# A helical minibinder against an Aha1-like domain

The target was the Activator of Hsp90 ATPase homologue 1/2-like C-terminal domain-containing protein from Chloroflexota.

Target sequence: MADVEKSRTIRAPIAAVWAALTDVDGIEGWMGVGQVQELDLTIGGRIAFFGDSTTGAFTVIDRPRRLAYTWRQAEWPAGWADSRVEWELSPAAEGTTVRLCHSHFPNEAERVSHDEGWDTYFLDPLQSRLESAD

Starting binder, 74 residues: QEEIKKEVENLTPAEKKVLLIFLEHGSFAGFYLANKLKDTVSEESIERAFRIFVALKKNEELGYKVYKELKENQ

Structure prediction before any mutation:
């Protein structure tokens, strides 16, 4: 089963992209007010989005270049292993290249769902917010 | 269980449509699709349907039965 891999070059400084992924106000600026239930930015710290429908824990925090956490949906059985989300940020001539890898899906249906949703719910609004900010 | 089945029966038609979306697509894609209905379904209603969906996933047999009934009445 293939991983979901995405790449965008966002016209914003790497520090701004990092804040939009790690600061509650930064995240809610593009994800929506009230959509972050928990964000404990430390290794092993809990993440919870969308009314706790998505939860996980940080596994890598290497500011400003690498951020990783586990990821599961509330309906996944307790015996299923968590999936993994990895962000990698790098400077580019016109801003920041943002790479996303989501791996270890429990099945193809979850992979396909997330492949489309990463673009629509995450990367499109993230890019729009960062490129329109002053 | 009978309590969850009664909760499904008490949902509005719009909420049943949202529940069916979750049953067909899972929560990640399901929230994306359900959000397209926010002009006609409140966030509280979407959350209510979601909680019932999660409960149904813990009882696979009941979940499938609910899914079939909702598809037949669509």
């Amino acid at each position: 089963m293939a991983d979901v891999e995405k790449s965008r070059t966002i016209r914003a400084p790497i520090a701004a992209v990092w804040a939009a992924l790690t600061d509650v106000d930064g995240i809610e600026g593009w994800m929506g007010v009230g959509q972050v239930q928990e964000l404990d930015l430390t290794i092993g710290g809990r993440i919870a989005f969308f009314g706790d429908s998505t939860t996980g824990a940080f596994t890598v925090i290497d500011r400003p270049r690498r951020l990783a956490y586990t990821w599961r949906q509330a309906e996944w059985p307790a015996g299923w292993a968590d999936s993994r989300v990895e962000w990698e940020l790098s400077p580019a001539a016109e801003g920041t290249t943002v790479r996303l890898c989501h791996s270890h899906f429990p099945n193809e249906a979850e992979r396909v769902s997330h492949d489309e949703g990463w673009d629509t719910y995450f990367l499109d609004p993230l890019q729009s917010r960062l490129e329109s900010a002053d | 269980q009978e309590e969850i089945k009664k909760e499904v029966e008490n949902l509005t038609p719009a909420e049943k449509k949202v529940l069916l979306i979750f049953l067909e697509h899972g929560s990640f894609a399901g929230f994306y699709l359900a959000n397209k209905l926010k002009d006609t379904v409140s966030e509280e209603s979407i959350e209510r349907a979601f909680r019932i969906f999660v409960a149904l996933k813990k009882n696979e047999e009941l979940g499938y039965k609910v899914y079939k009934e909702l598809k037949e009445n669509q």

The site on the target combined helical residues (Ser113, His114, Gly117, Tyr121, Phe122), strand residues (Gln37, Ser53, Trp71, Gln73) and loop residues (Gly34, Gln35, Phe50, Gly51, Ala74, Glu75). The binder met it with helices 3 and 4.

All structures were computed rather than measured, as was every judgment that binding rose, fell or held steady. Each design was built on, and compared with, the best one so far, called the reference.

## The face of helices 3 and 4

Mutant S27I+F28S had greatly diminished predicted binding. In the reference, binder Ser27 hydrogen-bonded to target Gln73 and Glu75, while binder Phe28 lay against target Trp71, His114, Gly117 and Phe122. The mutant could not be placed reliably on the target. Isoleucine has no hydroxyl and serine cannot cover the surface of a ring, so either substitution could have been responsible.

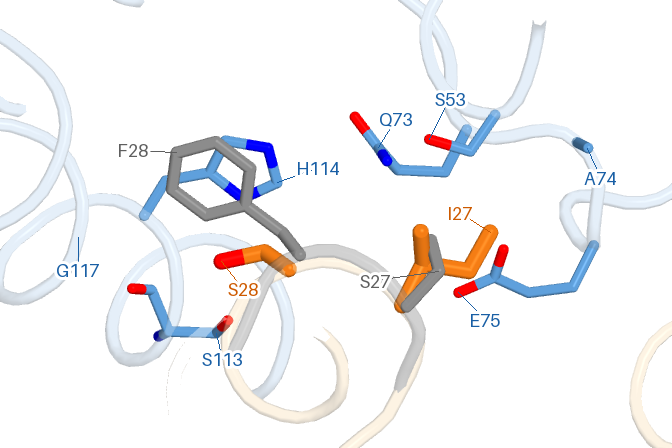
S27I+F28S laid onto the earlier pose near target Gln73, Glu75, His114 and Gly117, with old side chains gray, new ones orange and target residues blue. Throughout, dashed lines are the polar contacts of just the one model drawn; the discussion ignores those that don't recur across predictions.

The predicted outcome of F50Y was a loss of binding. Binder Phe50, in helix 4, had rested on target Ser53, and with tyrosine the pose became uncertain. The added hydroxyl may have made an already large side chain too long for the space.

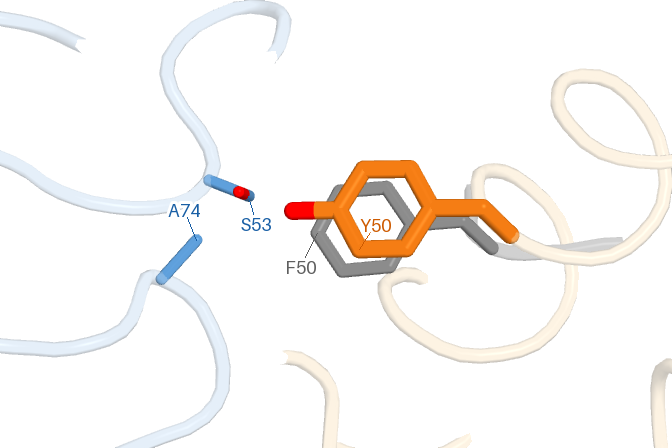
F50Y with target Ser53 and Ala74.

The modelled affinity conferred by L33Y trailed that of the reference. Binder Leu33, in helix 3, had only grazed target Tyr121, and the tyrosine design found no dependable pose. So faint a contact explained little, although a bulkier ring might have disturbed the seating of the helix.

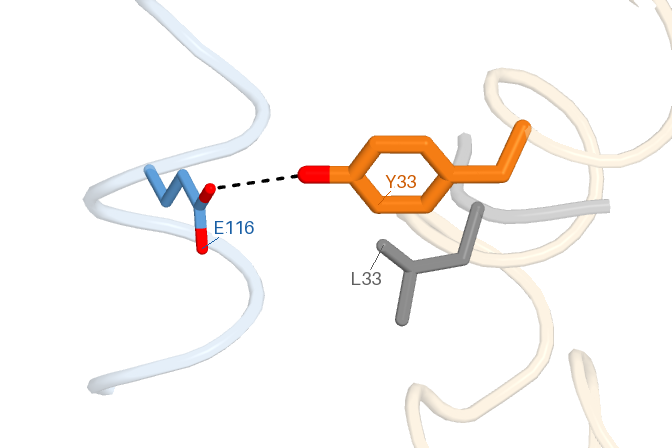
L33Y with target Glu116.

The computation for Y32F+F50S gave tighter binding, and this design became the reference. Binder Tyr32 had packed against target Thr120 and Tyr121, with a backbone hydrogen bond to the latter. Phe32 gave up that bond and the Thr120 contact, and sat among target Phe50, Tyr121 and Phe122. Binder Ser50 only brushed target Ser53, while binder Val54 gained contact with target Ala74.

A ring without a hydroxyl plausibly suited these aromatic neighbours, and a smaller residue at position 50 may have let helix 4 settle differently. Neither substitution could be credited alone.

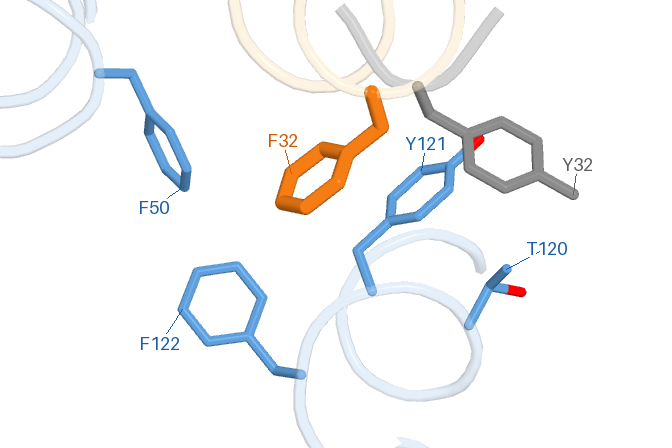
Y32F with target Phe50, Thr120, Tyr121 and Phe122.

S50T was predicted to render the binder less sticky toward the target. The light touch of binder Ser50 on target Ser53 disappeared with threonine, and binder Phe31 also lost its packing on that serine. Threonine adds only a methyl group, and the contacts did not establish why this was costly.

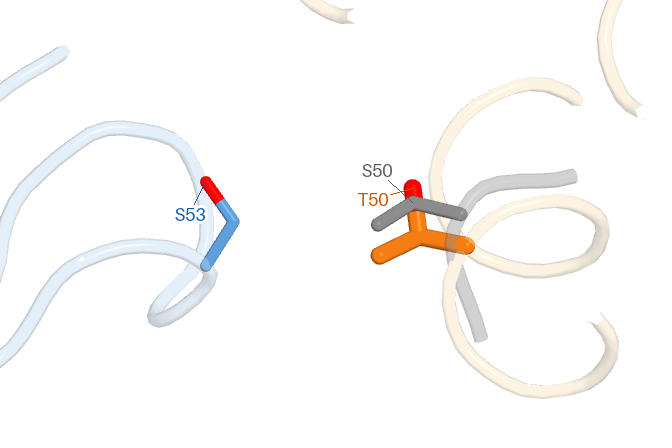
S50T with target Ser53.

After S50V, the binder showed approximate parity in predicted affinity with the reference, which therefore kept Ser50. Valine skimmed target Ser53 much as serine had, and binder Val54 picked up contact with target Glu75. The hydroxyl thus seemed dispensable. Because valine and threonine have similar shapes, branching alone could not explain the threonine result.

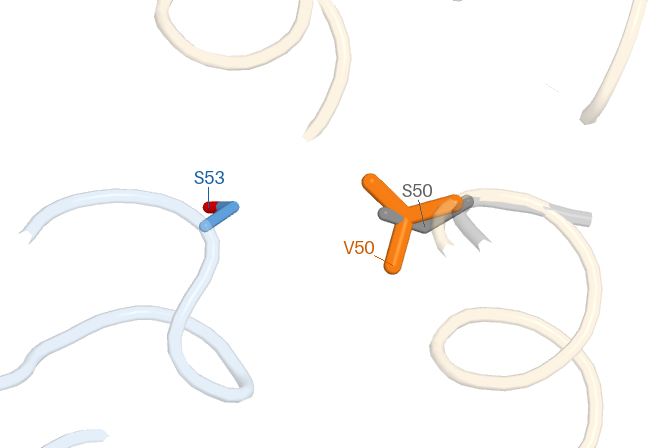
S50V with target Ser53.

## The aromatic and polar contacts and their surroundings

Mutant F31L+F53R had sharply diminished predicted binding. Binder Phe31 had packed on target Phe50 and Ser53, and binder Phe53 on target Glu75. Without these rings, no convincing complex emerged. Arginine might in principle have paired with the glutamate, but nothing indicated that it did. The loss of flat packing surface at either position was a possible cause.

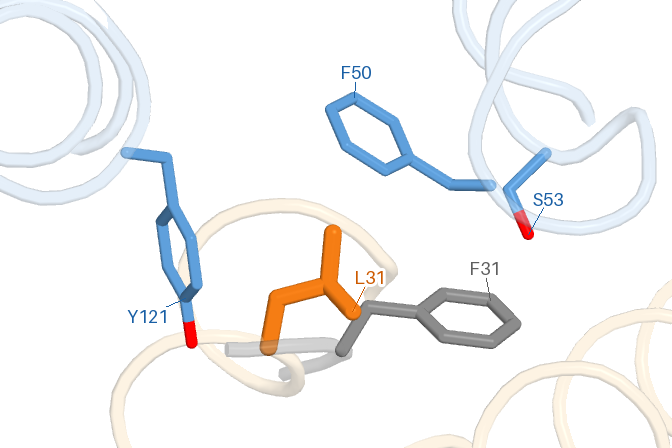
F31L with target Phe50, Ser53 and Tyr121.

The outcome computed for F22L was a loss of binding. Binder Phe22, in helix 2, had made no lasting contact with the target, yet leucine left the pose in doubt. Any effect was presumably indirect, perhaps through the internal packing that held the binding helices in place.

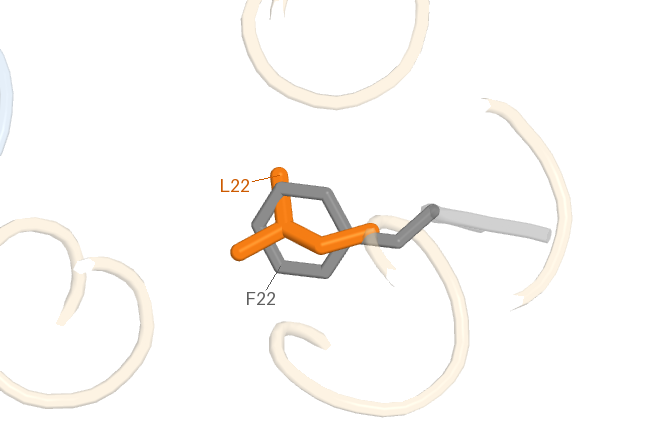
F22L, with no target residue close enough to be drawn.

The predicted affinity conferred by S27V+F31E fell far below that of the reference, and no reliable pose was found. Valine could not reproduce the side-chain hydrogen bonding of binder Ser27 at target Gln73 and Glu75. Glutamate put a charge where binder Phe31 had met target Phe50 and Ser53. Both were plausible penalties, and their shares could not be separated.

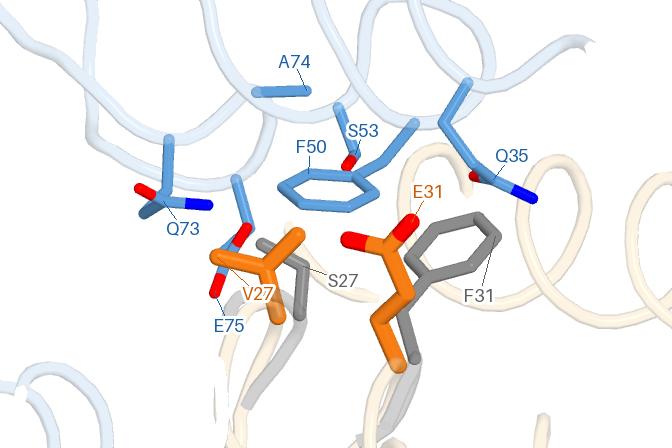
S27V+F31E laid onto the earlier pose near target Phe50, Ser53, Gln73 and Glu75.

For F32I+V54I, the computation gave weaker binding. Binder Ile32 still met target Tyr121 and reached Gly117, but lost the contacts that Phe32 had made with target Phe50 and Phe122. Binder Ile54 kept target Ala74 and added Ser53, and the backbone of binder Ala29 formed a hydrogen bond to target Ser113. These new contacts did not translate into a gain. Leaving the aromatic cluster may have been costly, but the effect of F32I was not isolated.

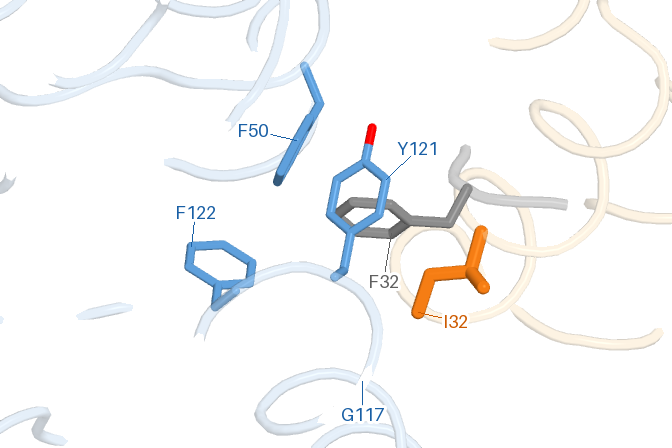
F32I with target Phe50, Gly117, Tyr121 and Phe122.

## Helix 4 and the target's loops

E43D rendered the binder about as sticky as before in the model, and it was not carried forward. Binder Glu43, in helix 4, had lightly touched target Val33, Gly34 and Gln35. Aspartate stayed in faint contact with Val33 and Gln35. Shortening the side chain while keeping its charge apparently mattered little at this loose edge.

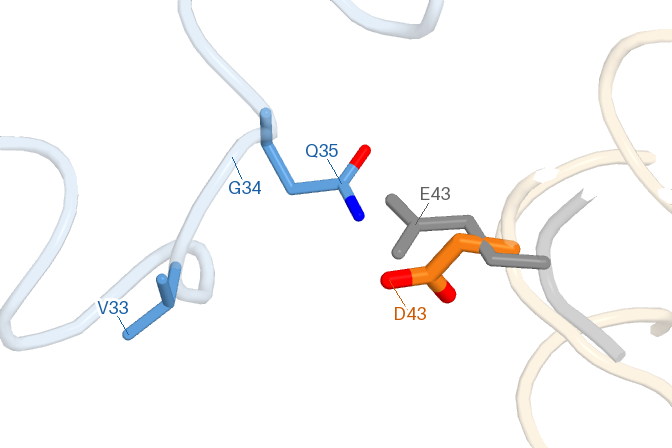
E43D with target Val33, Gly34 and Gln35.

After V54I alone, the binder showed a loss in predicted affinity relative to the reference. Binder Ile54 packed on target Ala74 just as valine had, so the contacts offered no explanation, although the extra carbon may have fitted poorly against the loop. This substitution could therefore have contributed to the earlier loss with F32I+V54I.

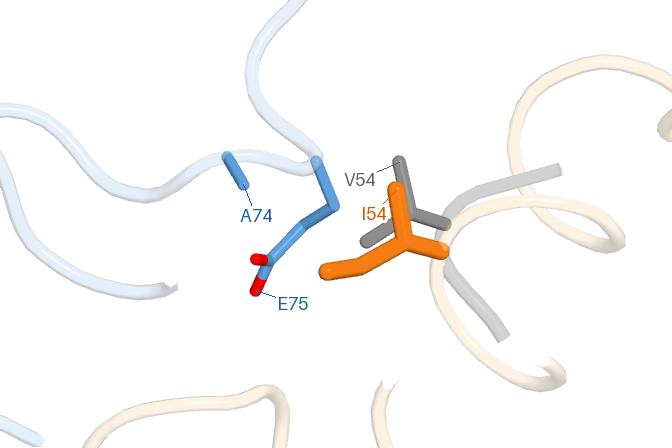
V54I with target Ala74 and Glu75.

Mutant E43Q had enhanced predicted binding and became the reference. Where binder Glu43 had only brushed the loop, Gln43 formed a hydrogen bond to target Gln35. Binder Val54 also gained packing on target Glu75. Glutamine keeps the reach of glutamate, but it is neutral and can donate hydrogen bonds as well as accept them. Since aspartate had made no real difference, the amide or the removal of charge was the likely benefit.

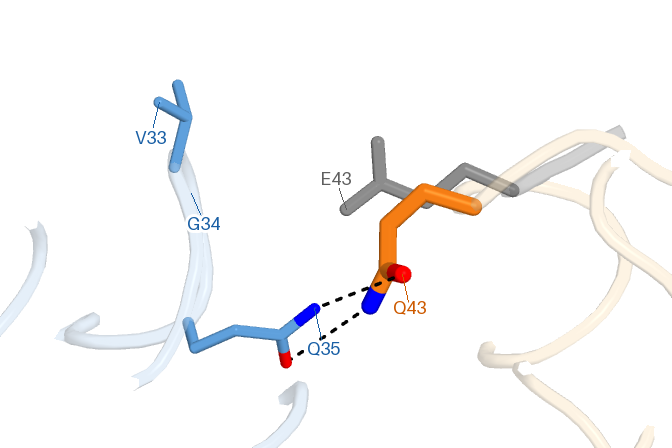
E43Q with target Val33, Gly34 and Gln35.

The predicted outcome of S50V+Y64E was a gain in binding, and both substitutions entered the reference. Binder Val50 lightly touched target Gly51 as well as Ser53, while binder Phe31 lost its packing on Ser53. Binder position 64, in helix 5, had no persistent target contact as either tyrosine or glutamate.

These contacts did not explain the gain. S50V had been neutral on an earlier reference, which hinted at a role for Y64E or for the combination, but Y64E was never tested alone. The same Phe31 contact had been lost with S50T, so its loss was not necessarily harmful.

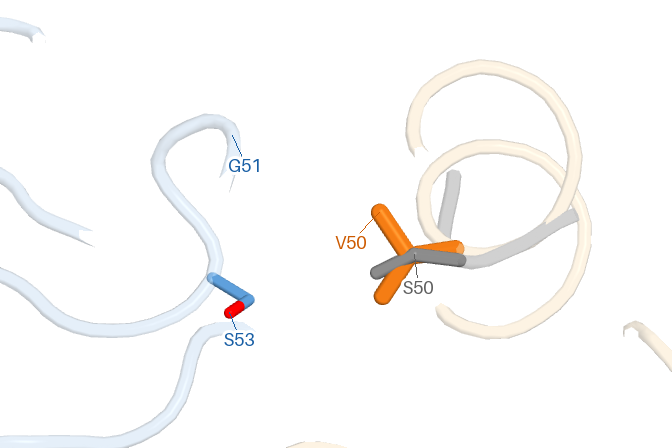
S50V with target Gly51 and Ser53.

## Helix 3 and the edges of the interface

The affinity predicted for S27E+F31L trailed that of the reference by a wide margin. Binder Ser27 had still been hydrogen-bonded to target Gln73 and Glu75, and binder Phe31 had rested on target Phe50. The mutant had no trustworthy pose. A glutamate near target Glu75 could have been repelled, and leucine may have matched target Phe50 less well than a ring did. Again, the two effects were confounded.

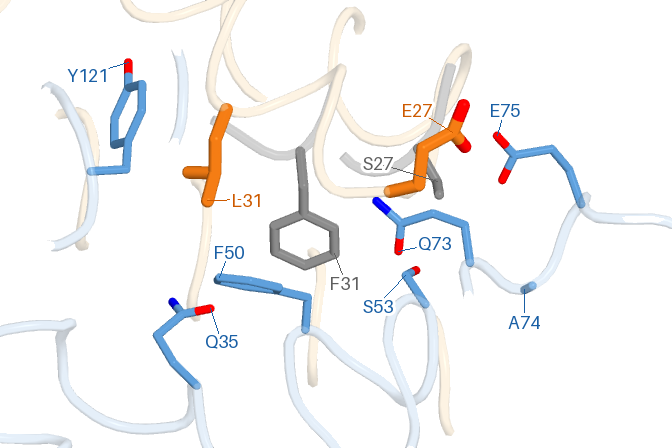
S27E+F31L with target Phe50, Gln73, Glu75 and Tyr121.

Weaker binding was computed for I46T. Binder position 46, in helix 4, made no sustained contact with the target before or after the substitution. As with F22L, the cause probably lay within the binder, where a smaller, more polar side chain may have supported the helices less well.

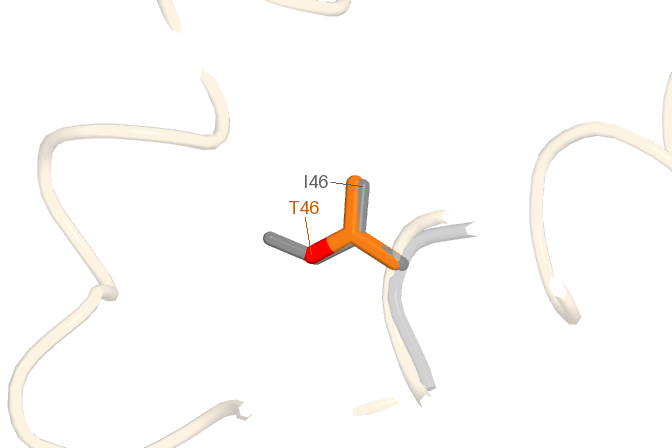
I46T, with no target residue close enough to be drawn.

N35L made the binder stickier toward the target in the prediction, and it was kept. Binder Asn35, in helix 3, had just touched target Gln35, and leucine did the same, so the contacts did not account for the improvement. Leucine favors helices more than asparagine does and may have steadied the helix carrying binder Phe28, Phe31 and Phe32.

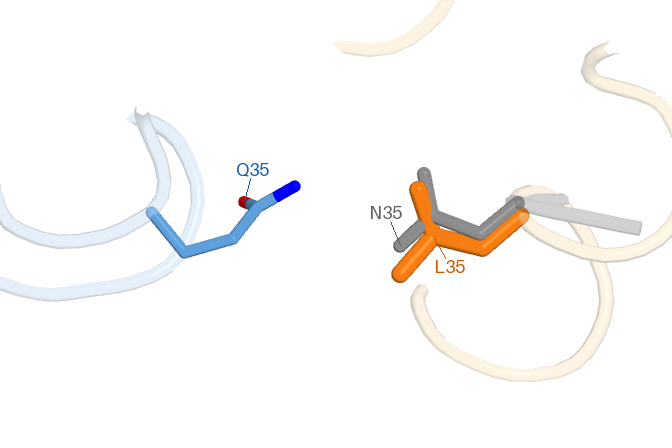
N35L with target Gln35.

## The assembled interface

The best design overall carried Y32F+N35L+E43Q+F50V+Y64E relative to the start. It was predicted to bind far better than the starting binder, and its interface was modelled with confidence.

Final binder: QEEIKKEVENLTPAEKKVLLIFLEHGSFAGFFLALKLKDTVSQESIERAVRIFVALKKNEELGEKVYKELKENQ

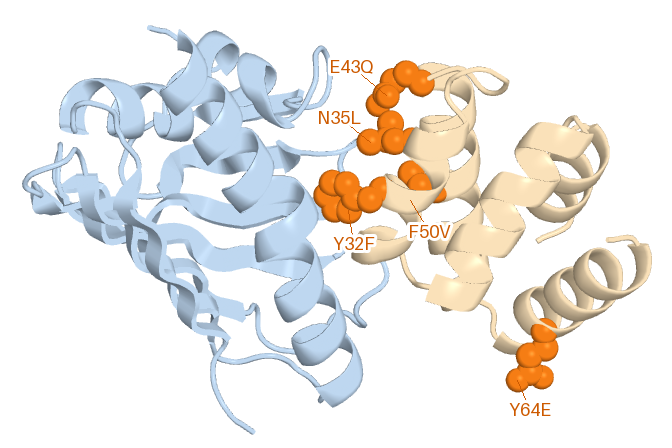
The whole final complex, with the target pale blue, the binder pale orange and side chains that differ from the start as orange spheres.

The predictions favored an aromatic face on helix 3 with a small polar residue beside it. Binder Phe28 covered target Trp71, Gln73, Ser113, His114, Gly117 and Phe122. Binder Phe31 met target Phe50, and binder Phe32 sat among target Phe50, Tyr121 and Phe122. Binder Ser27 supplied hydrogen bonds to target Gln73 and Glu75. Every design that replaced Ser27, Phe28 or Phe31 fared far worse, although each carried two substitutions.

On helix 4, the predictions favored a neutral amide at binder position 43, bonded to target Gln35, and serine or valine at position 50. They preferred valine to isoleucine at position 54, against target Ala74 and Glu75. Binder Phe53 and Lys57 also packed on Glu75, and binder Glu47 on target Gly51. At the edge of helix 3, leucine was preferred to asparagine at position 35.

The predictions argued against tyrosine at binder positions 33 and 50, threonine at 50, and paired substitutions that removed the serine hydroxyl at 27 or the interface rings. They also favored keeping binder Phe22 and Ile46, large hydrophobic residues that appeared to matter without any steady contact with the target.